Interviewer: The target is the ASCH domain-containing protein from Thermoprotei.
Target sequence: MLKRLVFKLDYAGKILSGEKVTTIRMHASVREGDIVEVYVGHARVGKALITRVVKKRLSEVSDEEARLDGFRSREELIRALGKIYGKKRVEGDPEVYIIEFKLL
Starting nanobody sequence: QVKLEESGGGLVQAGGSLRLSCAASERSVVDYVMAWFRQAPGAEREFVAVILPGDGRTYYADSVKGRFTISRDNAKVTVYLQMNNLKREDTAVYFCAVHNVNDDNGPSPNGWYWGQGTQVTVSS

Folding the sequences together gives this model.
Amino acid sequence: MLKRLVFKLDYAGKILSGEKVTTIRMHASVREGDIVEVYVGHARVGKALITRVVKKRLSEVSDEEARLDGFRSREELIRALGKIYGKKRVEGDPEVYIIEFKLL
Amino acid sequence: QVKLEESGGGLVQAGGSLRLSCAASERSVVDYVMAWFRQAPGAEREFVAVILPGDGRTYYADSVKGRFTISRDNAKVTVYLQMNNLKREDTAVYFCAVHNVNDDNGPSPNGWYWGQGTQVTVSS
Repeated sequence: MLKRLVFKLDYAGKILSGEKVTTIRMHASVREGDIVEVYVGHARVGKALITRVVKKRLSEVSDEEARLDGFRSREELIRALGKIYGKKRVEGDPEVYIIEFKLL
Repeated sequence: QVKLEESGGGLVQAGGSLRLSCAASERSVVDYVMAWFRQAPGAEREFVAVILPGDGRTYYADSVKGRFTISRDNAKVTVYLQMNNLKREDTAVYFCAVHNVNDDNGPSPNGWYWGQGTQVTVSS
């Protein structure tokens, strides 16, 4: 069975348009070269190739990396992560994985 | 069943070049994603390069960018890896791999069909 990347339905437009080409998560089970299934909500939209996986502190994530993740700025990304993981966790400067993917 | 045959591996001095080839048994593979991976002794298999069907877009691991070039010849159903400016860190068994985007079935957990591998050894 292929591994999955699952996204909230809210990201459908950004993923399909190519505006969002990464996902930033606190845990990663995927590696460079993996072929994965991509879900937006409950809908399978296709497969992706994982082209890069980088681990770094959230404080080291740049505005450019945030834009590749589909946000206007690092600040917008931080707010979004705070909604997902909790503000206290995000303020602790956790390690995150930047997972770059290419829809096939 | 897709069969892949790698060739072109061997012993080379640091700074040298090698060209790997991988021929596929079935013509349908011209529509597949084609890739190279490598595995050094004691390490996990790692991604090296990929070439997509259609427009032929390519992606490379950071460690090989600028030194390695993946290409394909659809008439021969063959993928190549040109390796330049080889380093001791490039010593590994190199595996050809292909994936059918339209088929979720495959012989391995990550959806790739794998070749047997070809040894590349870079000496100082």
Every structure and every effect we discuss is computed by a structural model; they are likely, but nobody has verified them by measurement.

Interviewer: The first mutant carries Y59W + D104T, with the starting design as the reference. Does the pair disrupt the binder's association with the target?

Designer: Yes, association is predicted to be badly disrupted, and the reference stays as it is. Tyr59, in CDR2, lies against the target's Thr51 and Lys102, while Asp104, in CDR3, forms a salt bridge with the target's Arg44. For the mutant, the model can't settle on a way for the two proteins to dock. Threonine has no charge to offer Arg44, which probably hurts, but the two substitutions came together, so the blame can't be divided.

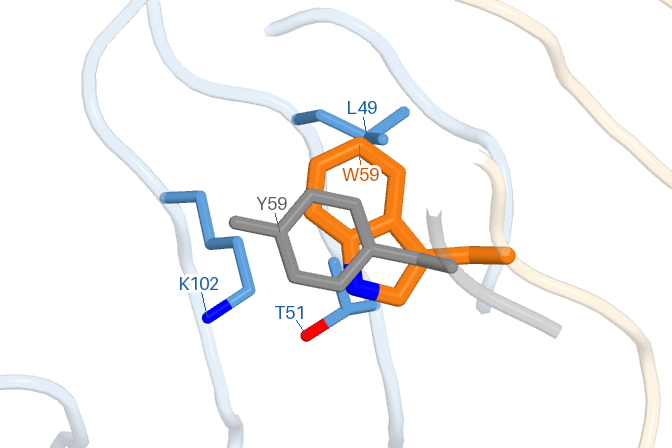
Y59W, with the old side chain in gray, the new one in orange and the target's Leu49, Thr51 and Lys102 in blue. Here and below, any dashes link polar atoms that lie close in one sampled model; some don't hold up in repeat predictions, and the text doesn't count them.

Interviewer: Next is N100R, in CDR3. Does it leave the binding affinity of the binder intact?

Designer: No, predicted affinity drops sharply, so Asn100 stays. In the reference, Asn100 only grazes the target's Lys47. With arginine there, no reliable docked arrangement emerges. A likely reason is charge: arginine brings a second positive group close to a lysine, where asparagine is neutral.

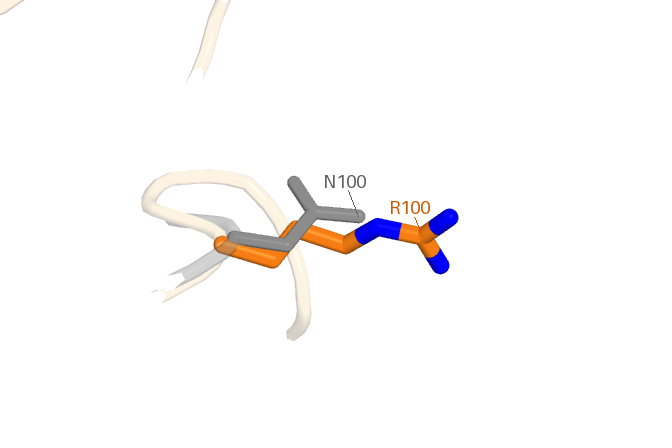
N100R, laid onto the earlier design's pose, with no target residue close enough to be drawn.

Interviewer: I hope you don't mind my asking, but does H99Q reduce how well the binder holds onto the target?

Designer: Yes, the hold is predicted to be far weaker, and the reference is unchanged. His99, in CDR3, rests against the target's Ile35 and Lys47 and also hydrogen-bonds to Lys47. Glutamine is polar and can hydrogen-bond too, yet the model finds no dependable placement for this mutant. Perhaps the histidine ring matters for its packing as well as its polarity.

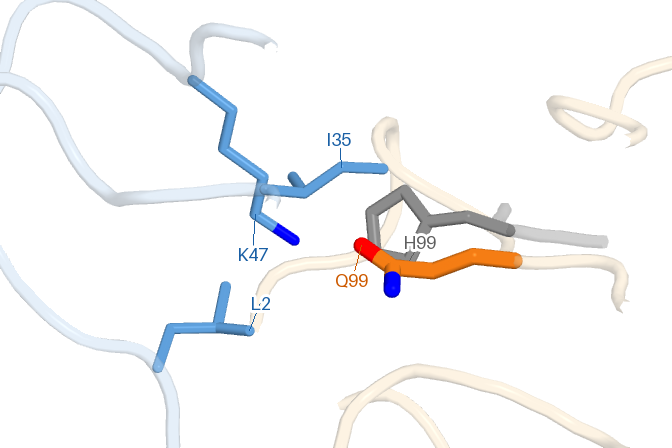
H99Q beside the target's Leu2, Ile35 and Lys47.

Interviewer: Further along CDR3 there is P109S. Does that substitution disrupt the binder's association with the target?

Designer: No, association is predicted to be promoted, by a plain margin. P109S is carried forward, and the mutant becomes the reference. The contacts don't explain the gain: Pro109 sits at the edge of the interface, only brushing the target's Met1 and Leu2, and Ser109 does the same.

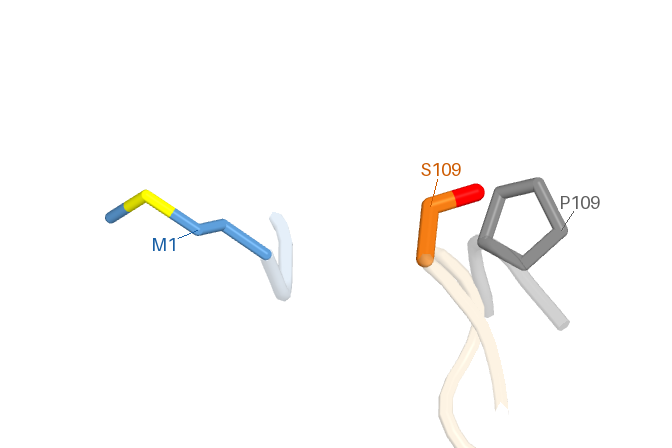
P109S near the target's Met1.

Interviewer: On that new reference, take H99S + V101Q. Does the pair leave the binding affinity of the binder intact?

Designer: No, predicted affinity falls steeply, and neither substitution is kept. His99 has the packing and hydrogen bond already described. Val101, also in CDR3, packs on the target's Leu104, while its backbone hydrogen-bonds to Lys47. The mutant has no trustworthy docked structure. Serine is much smaller than histidine, and glutamine puts a polar group where valine met a leucine; either could plausibly do harm, but the pair doesn't show which did.

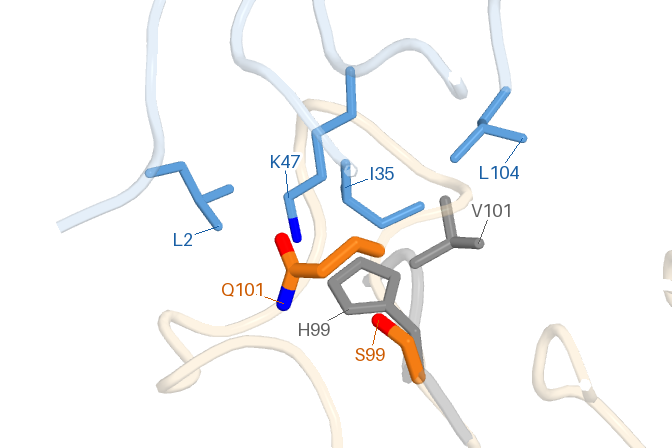
H99S and V101Q, laid onto the earlier design's pose, with the target's Leu2, Ile35, Lys47 and Leu104.

Interviewer: Moving to CDR2, we have V50Y + Y59K. I hope you don't mind my asking, but does this reduce how well the binder holds onto the target?

Designer: Yes, the hold is predicted to be greatly reduced, and the reference stands. Val50 packs on the target's Leu49, and Tyr59 covers Thr51 and Lys102. After the change, the model no longer places the binder with any certainty. Lysine at 59 would put positive charge near the target's own Lys102, a probable problem, though the much bulkier residue at 50 may contribute too.

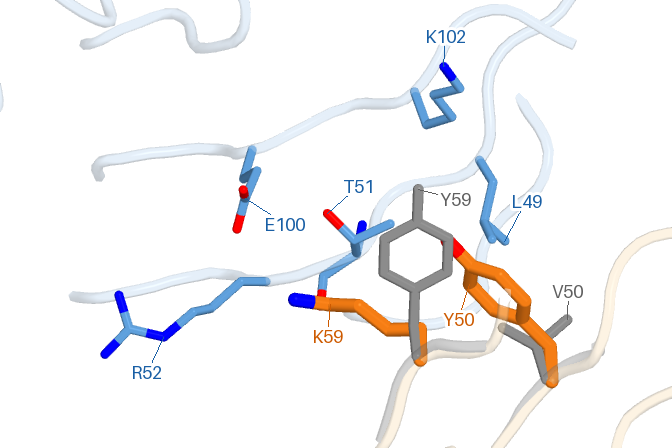
V50Y and Y59K, laid onto the earlier design's pose, with the target's Leu49, Thr51, Arg52, Glu100 and Lys102.

Interviewer: Now W112R, near the end of CDR3. Does it disrupt the binder's association with the target?

Designer: Yes, association is predicted to be severely disrupted, and Trp112 remains. Its side chain hydrogen-bonds to the backbone of the target's Gly33 and packs against Ile35. With Arg112, the docked position becomes too uncertain to read. The likely cause is the swap of a broad aromatic surface for a charged chain beside an isoleucine.

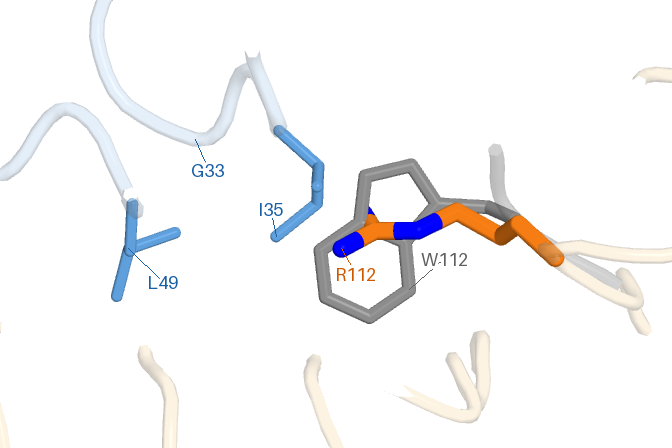
W112R, laid onto the earlier design's pose, with the target's Gly33, Ile35 and Leu49.

Interviewer: Right beside it is G111P. Does this one leave the binding affinity of the binder intact?

Designer: No, predicted affinity drops by a large amount, so Gly111 stays. It has little contact to lose, merely skimming the target's Leu2, but the mutant gives no firm docking solution. Glycine is the most flexible residue and proline among the most rigid, so the substitution may prevent CDR3 from taking the shape its neighbors need.

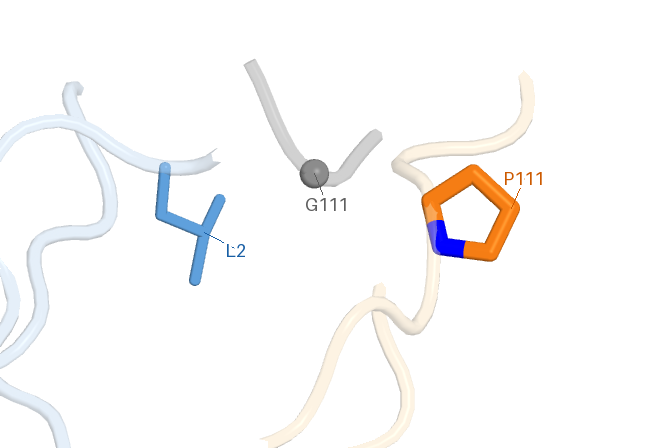
G111P, laid onto the earlier design's pose, near the target's Leu2.

Interviewer: The next mutant combines V29A, in CDR1, with W112Y. I hope you don't mind my asking, but does it reduce how well the binder holds onto the target?

Designer: No, the hold is predicted to become much firmer. Both substitutions are carried forward, giving a new reference. Residue 29 has no lasting contact with the target before or after. Tyr112 keeps both of the tryptophan's interactions, the hydrogen bond to Gly33's backbone and the packing on Ile35, while Tyr59 now also packs on the target's Leu49. Perhaps the smaller aromatic ring fits better, but V29A came along with it, so the credit can't be assigned.

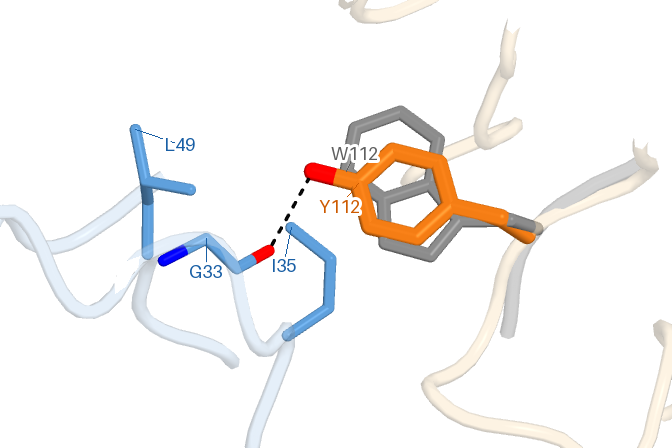
W112Y beside the target's Gly33, Ile35 and Leu49.

Interviewer: With Ala29, Ser109 and Tyr112 now in the reference, consider V33T in CDR1. Does it disrupt the binder's association with the target?

Designer: Yes, association is predicted to be heavily disrupted, and Val33 is retained. Val33 packs on the target's Leu104; Thr33 has no steady contact. The binder also shifts in its docked position, and Leu52 no longer packs on Lys102. The two side chains are similar in size, so the likelier culprit is threonine's polar group facing a greasy leucine.

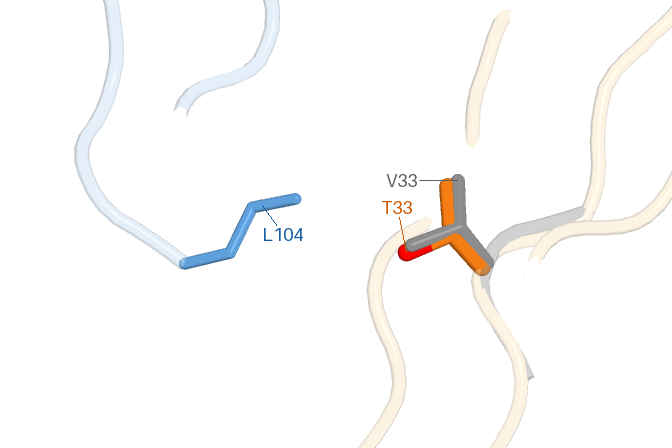
V33T near the target's Leu104.

Interviewer: What about H99R + Y112F, both in CDR3? Does the pair leave the binding affinity of the binder intact?

Designer: No, predicted affinity collapses, and the reference keeps His99 and Tyr112. Those two share the target's Ile35, with His99 also bonding to Lys47 and Tyr112 to Gly33's backbone. No convincing docked model survives the change. Arginine would place positive charge next to Lys47, and phenylalanine lacks the hydroxyl that tyrosine has. Either might be responsible; this mutant alone can't separate them.

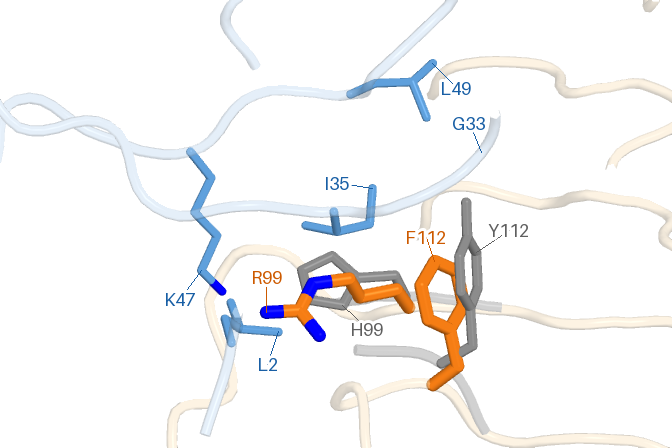
H99R and Y112F, laid onto the earlier design's pose, with the target's Leu2, Gly33, Ile35, Lys47 and Leu49.

Interviewer: Then there is L52W + D104E, which spans CDR2 and CDR3. I hope you don't mind my asking, but does it reduce how well the binder holds onto the target?

Designer: Yes, the hold is predicted to be far poorer, and neither substitution is kept. Trp52 retains Leu52's packing on the target's Lys102 and Leu104 and adds Leu49. Tyr59 gains a hydrogen bond to Thr51's backbone but gives up its own packing on Leu49. Glu104, meanwhile, loses the salt bridge with Arg44 and lightly touches Glu37 and Lys47 instead. The lost salt bridge is a plausible cause: glutamate has the same charge as aspartate, but is longer. Still, the larger residue at 52 can't be cleared.

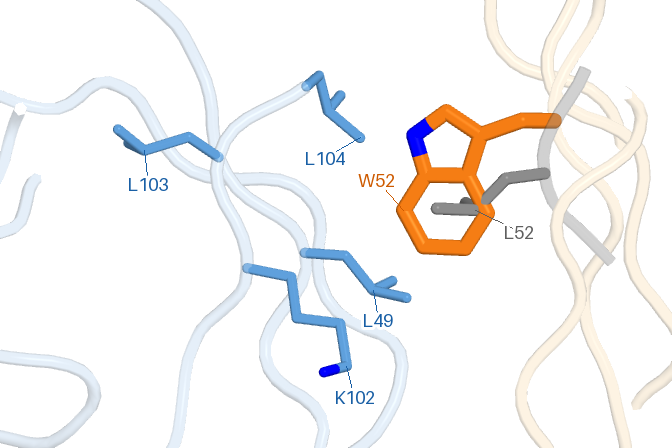
L52W beside the target's Leu49, Lys102, Leu103 and Leu104.

Interviewer: Back at position 99, this time with H99G alone. Does it disrupt the binder's association with the target?

Designer: Yes, association is predicted to be disrupted, plainly though not drastically, so His99 stays. Gly99 only just reaches Ile35, and the side chain's bond to Lys47 is gone. Val101's backbone loses its hydrogen bond to Lys47 as well, though Asn100's backbone gains one. Val33 now packs on Ile35, and Tyr112 on Gly33. Those new contacts apparently don't make up for a missing side chain.

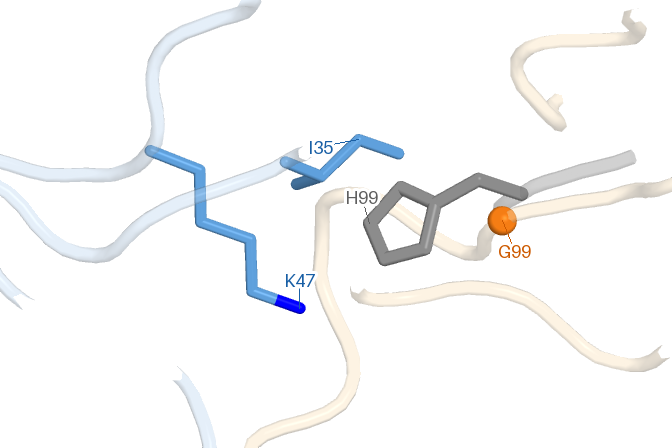
H99G near the target's Ile35 and Lys47.

Interviewer: Y112F also gets a test by itself. Does it leave the binding affinity of the binder intact?

Designer: No, predicted affinity drops severely, and Tyr112 is kept. This is an informative comparison, because the two residues differ only by a hydroxyl. Phe112 still packs on the target's Ile35 but loses the hydrogen bond to Gly33's backbone. Asn110 picks up packing on Asp34, evidently not enough to compensate. The inference is that the hydrogen bond matters here, not just the ring.

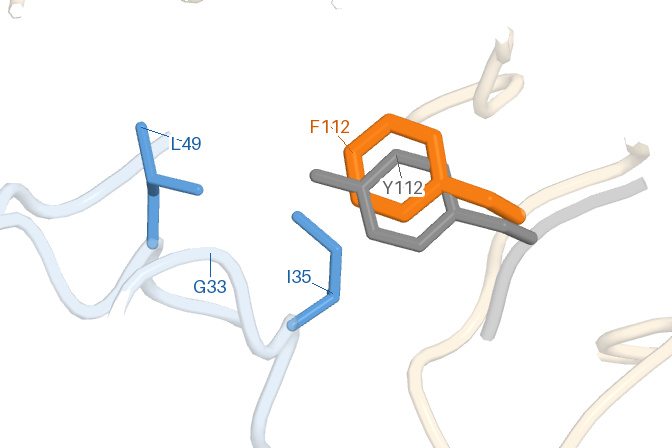
Y112F beside the target's Gly33, Ile35 and Leu49.

Interviewer: In CDR2, there is V50E. I hope you don't mind my asking, but does it reduce how well the binder holds onto the target?

Designer: Yes, the hold is predicted to be drastically reduced, and Val50 remains. Val50 packs on the target's Leu49, one hydrophobic side chain against another. With Glu50, the model loses any clear docked arrangement. Setting a negative charge against a leucine, with no partner for it there, probably costs too much.

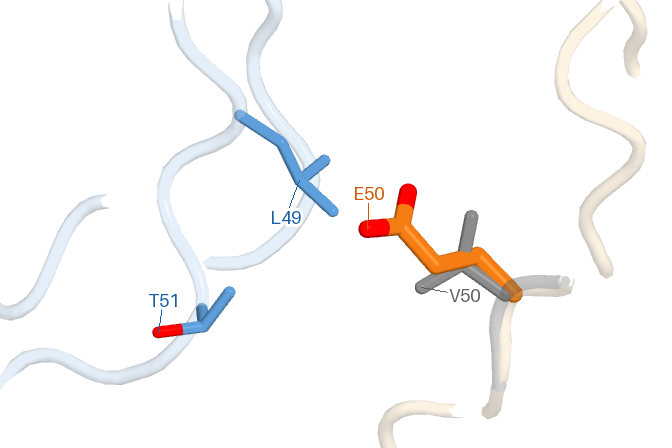
V50E, laid onto the earlier design's pose, with the target's Leu49 and Thr51.

Interviewer: Two positions along is L52S. Does it disrupt the binder's association with the target?

Designer: Yes, association is predicted to be disrupted, by a clear but moderate amount, and Leu52 stays. Leucine packs on the target's Lys102 and Leu104; the smaller, polar serine scarcely meets Lys102. Elsewhere, Asp55 gains a salt bridge with Lys102, Val33 packs on Ile35, and Tyr112 on Gly33. Against that, Arg45's backbone loses its hydrogen bond to Arg31, and Asp104 its salt bridge with Arg44. Losing the hydrophobic contact with Leu104 likely contributes.

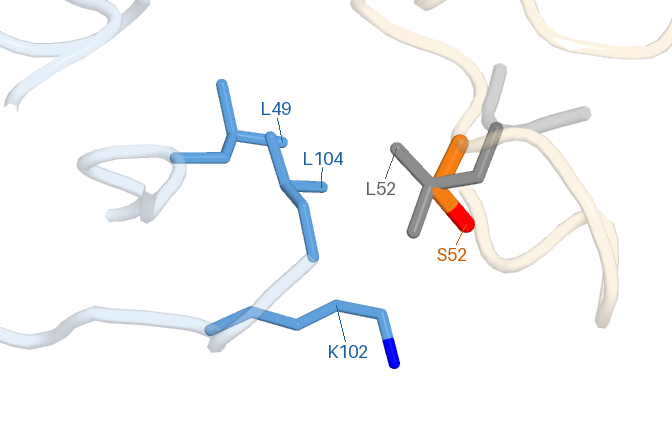
L52S beside the target's Leu49, Lys102 and Leu104.

Interviewer: And S108L, in CDR3? Does that leave the binding affinity of the binder intact?

Designer: Yes, predicted affinity is essentially intact, but with no improvement the reference keeps Ser108. Both serine and leucine make only marginal contact with the target's Met1. Leucine could in principle offer that methionine a hydrophobic partner, but it seems to sit too far out to do so.

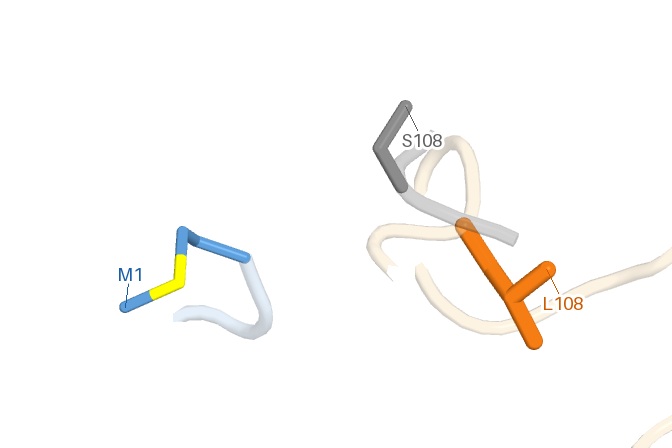
S108L near the target's Met1.

Interviewer: Position 99 again, with H99I. I hope you don't mind my asking, but does it reduce how well the binder holds onto the target?

Designer: Yes, the hold is predicted to be much weaker, and His99 stays once more. Isoleucine is hydrophobic and might suit the target's Ile35, but it can't hydrogen-bond to Lys47 through its side chain. The model offers no secure placement. Why this ranks below even the glycine mutant isn't clear from the contacts.

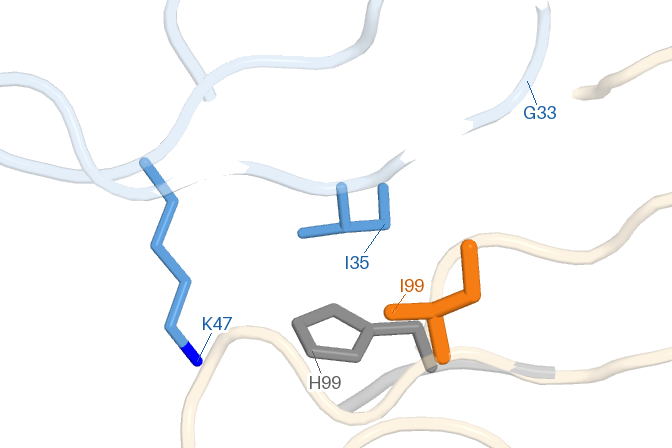
H99I, laid onto the earlier design's pose, with the target's Gly33, Ile35 and Lys47.

Interviewer: So which design is the best overall?

Designer: The reference as it now stands: the starting design plus V29A, P109S and W112Y. It is predicted to bind far better than the start, with a confidently modelled interface.
Final sequence: QVKLEESGGGLVQAGGSLRLSCAASERSAVDYVMAWFRQAPGAEREFVAVILPGDGRTYYADSVKGRFTISRDNAKVTVYLQMNNLKREDTAVYFCAVHNVNDDNGPSSNGYYWGQGTQVTVSS

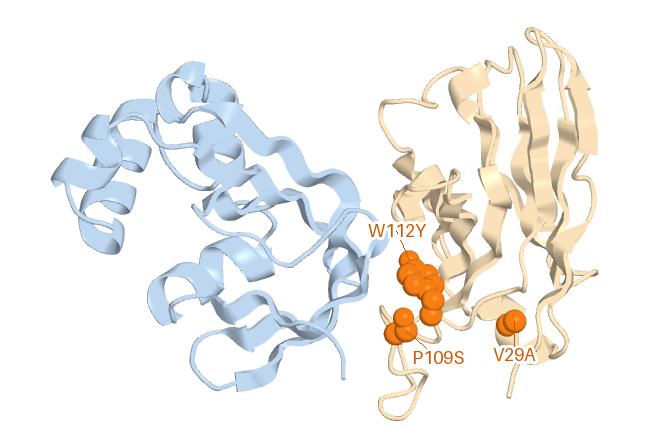
The whole final complex, with the target in pale blue, the binder in pale orange and the side chains that differ from the start as orange spheres.

Interviewer: What, then, does this target want from a binder?

Designer: The predictions favor a CDR3 that meets the target's Gly33, Ile35 and Lys47 precisely. Position 112 wants an aromatic ring that can also hydrogen-bond to Gly33's backbone: tyrosine serves, phenylalanine falls well short, and arginine fails. Position 99 wants histidine; glutamine, isoleucine and glycine all do worse alone, as do serine and arginine in pairs.

Around Leu49 and Leu104, the predictions favor fitted hydrophobic side chains: valine at 33 and 50, and leucine at 52. Polar or charged replacements there are best avoided. Extra bulk at 50 or 52 looks risky, though it was only tried alongside other substitutions. The same doubt covers Tyr59, Val101 and Asp104, whose replacements also came only in pairs, but keeping aspartate opposite Arg44 looks prudent.

The target's surface is rich in positive charge, so acidic residues suit its arginines: Glu44 pairs with Arg31 and Asp62 with Arg52, though neither was varied. Added positive charge near Lys47 is better avoided, as N100R suggests. Gly111 is best left flexible. The rim near Met1 is more forgiving: serine is favored over proline at 109, and 108 tolerates either serine or leucine.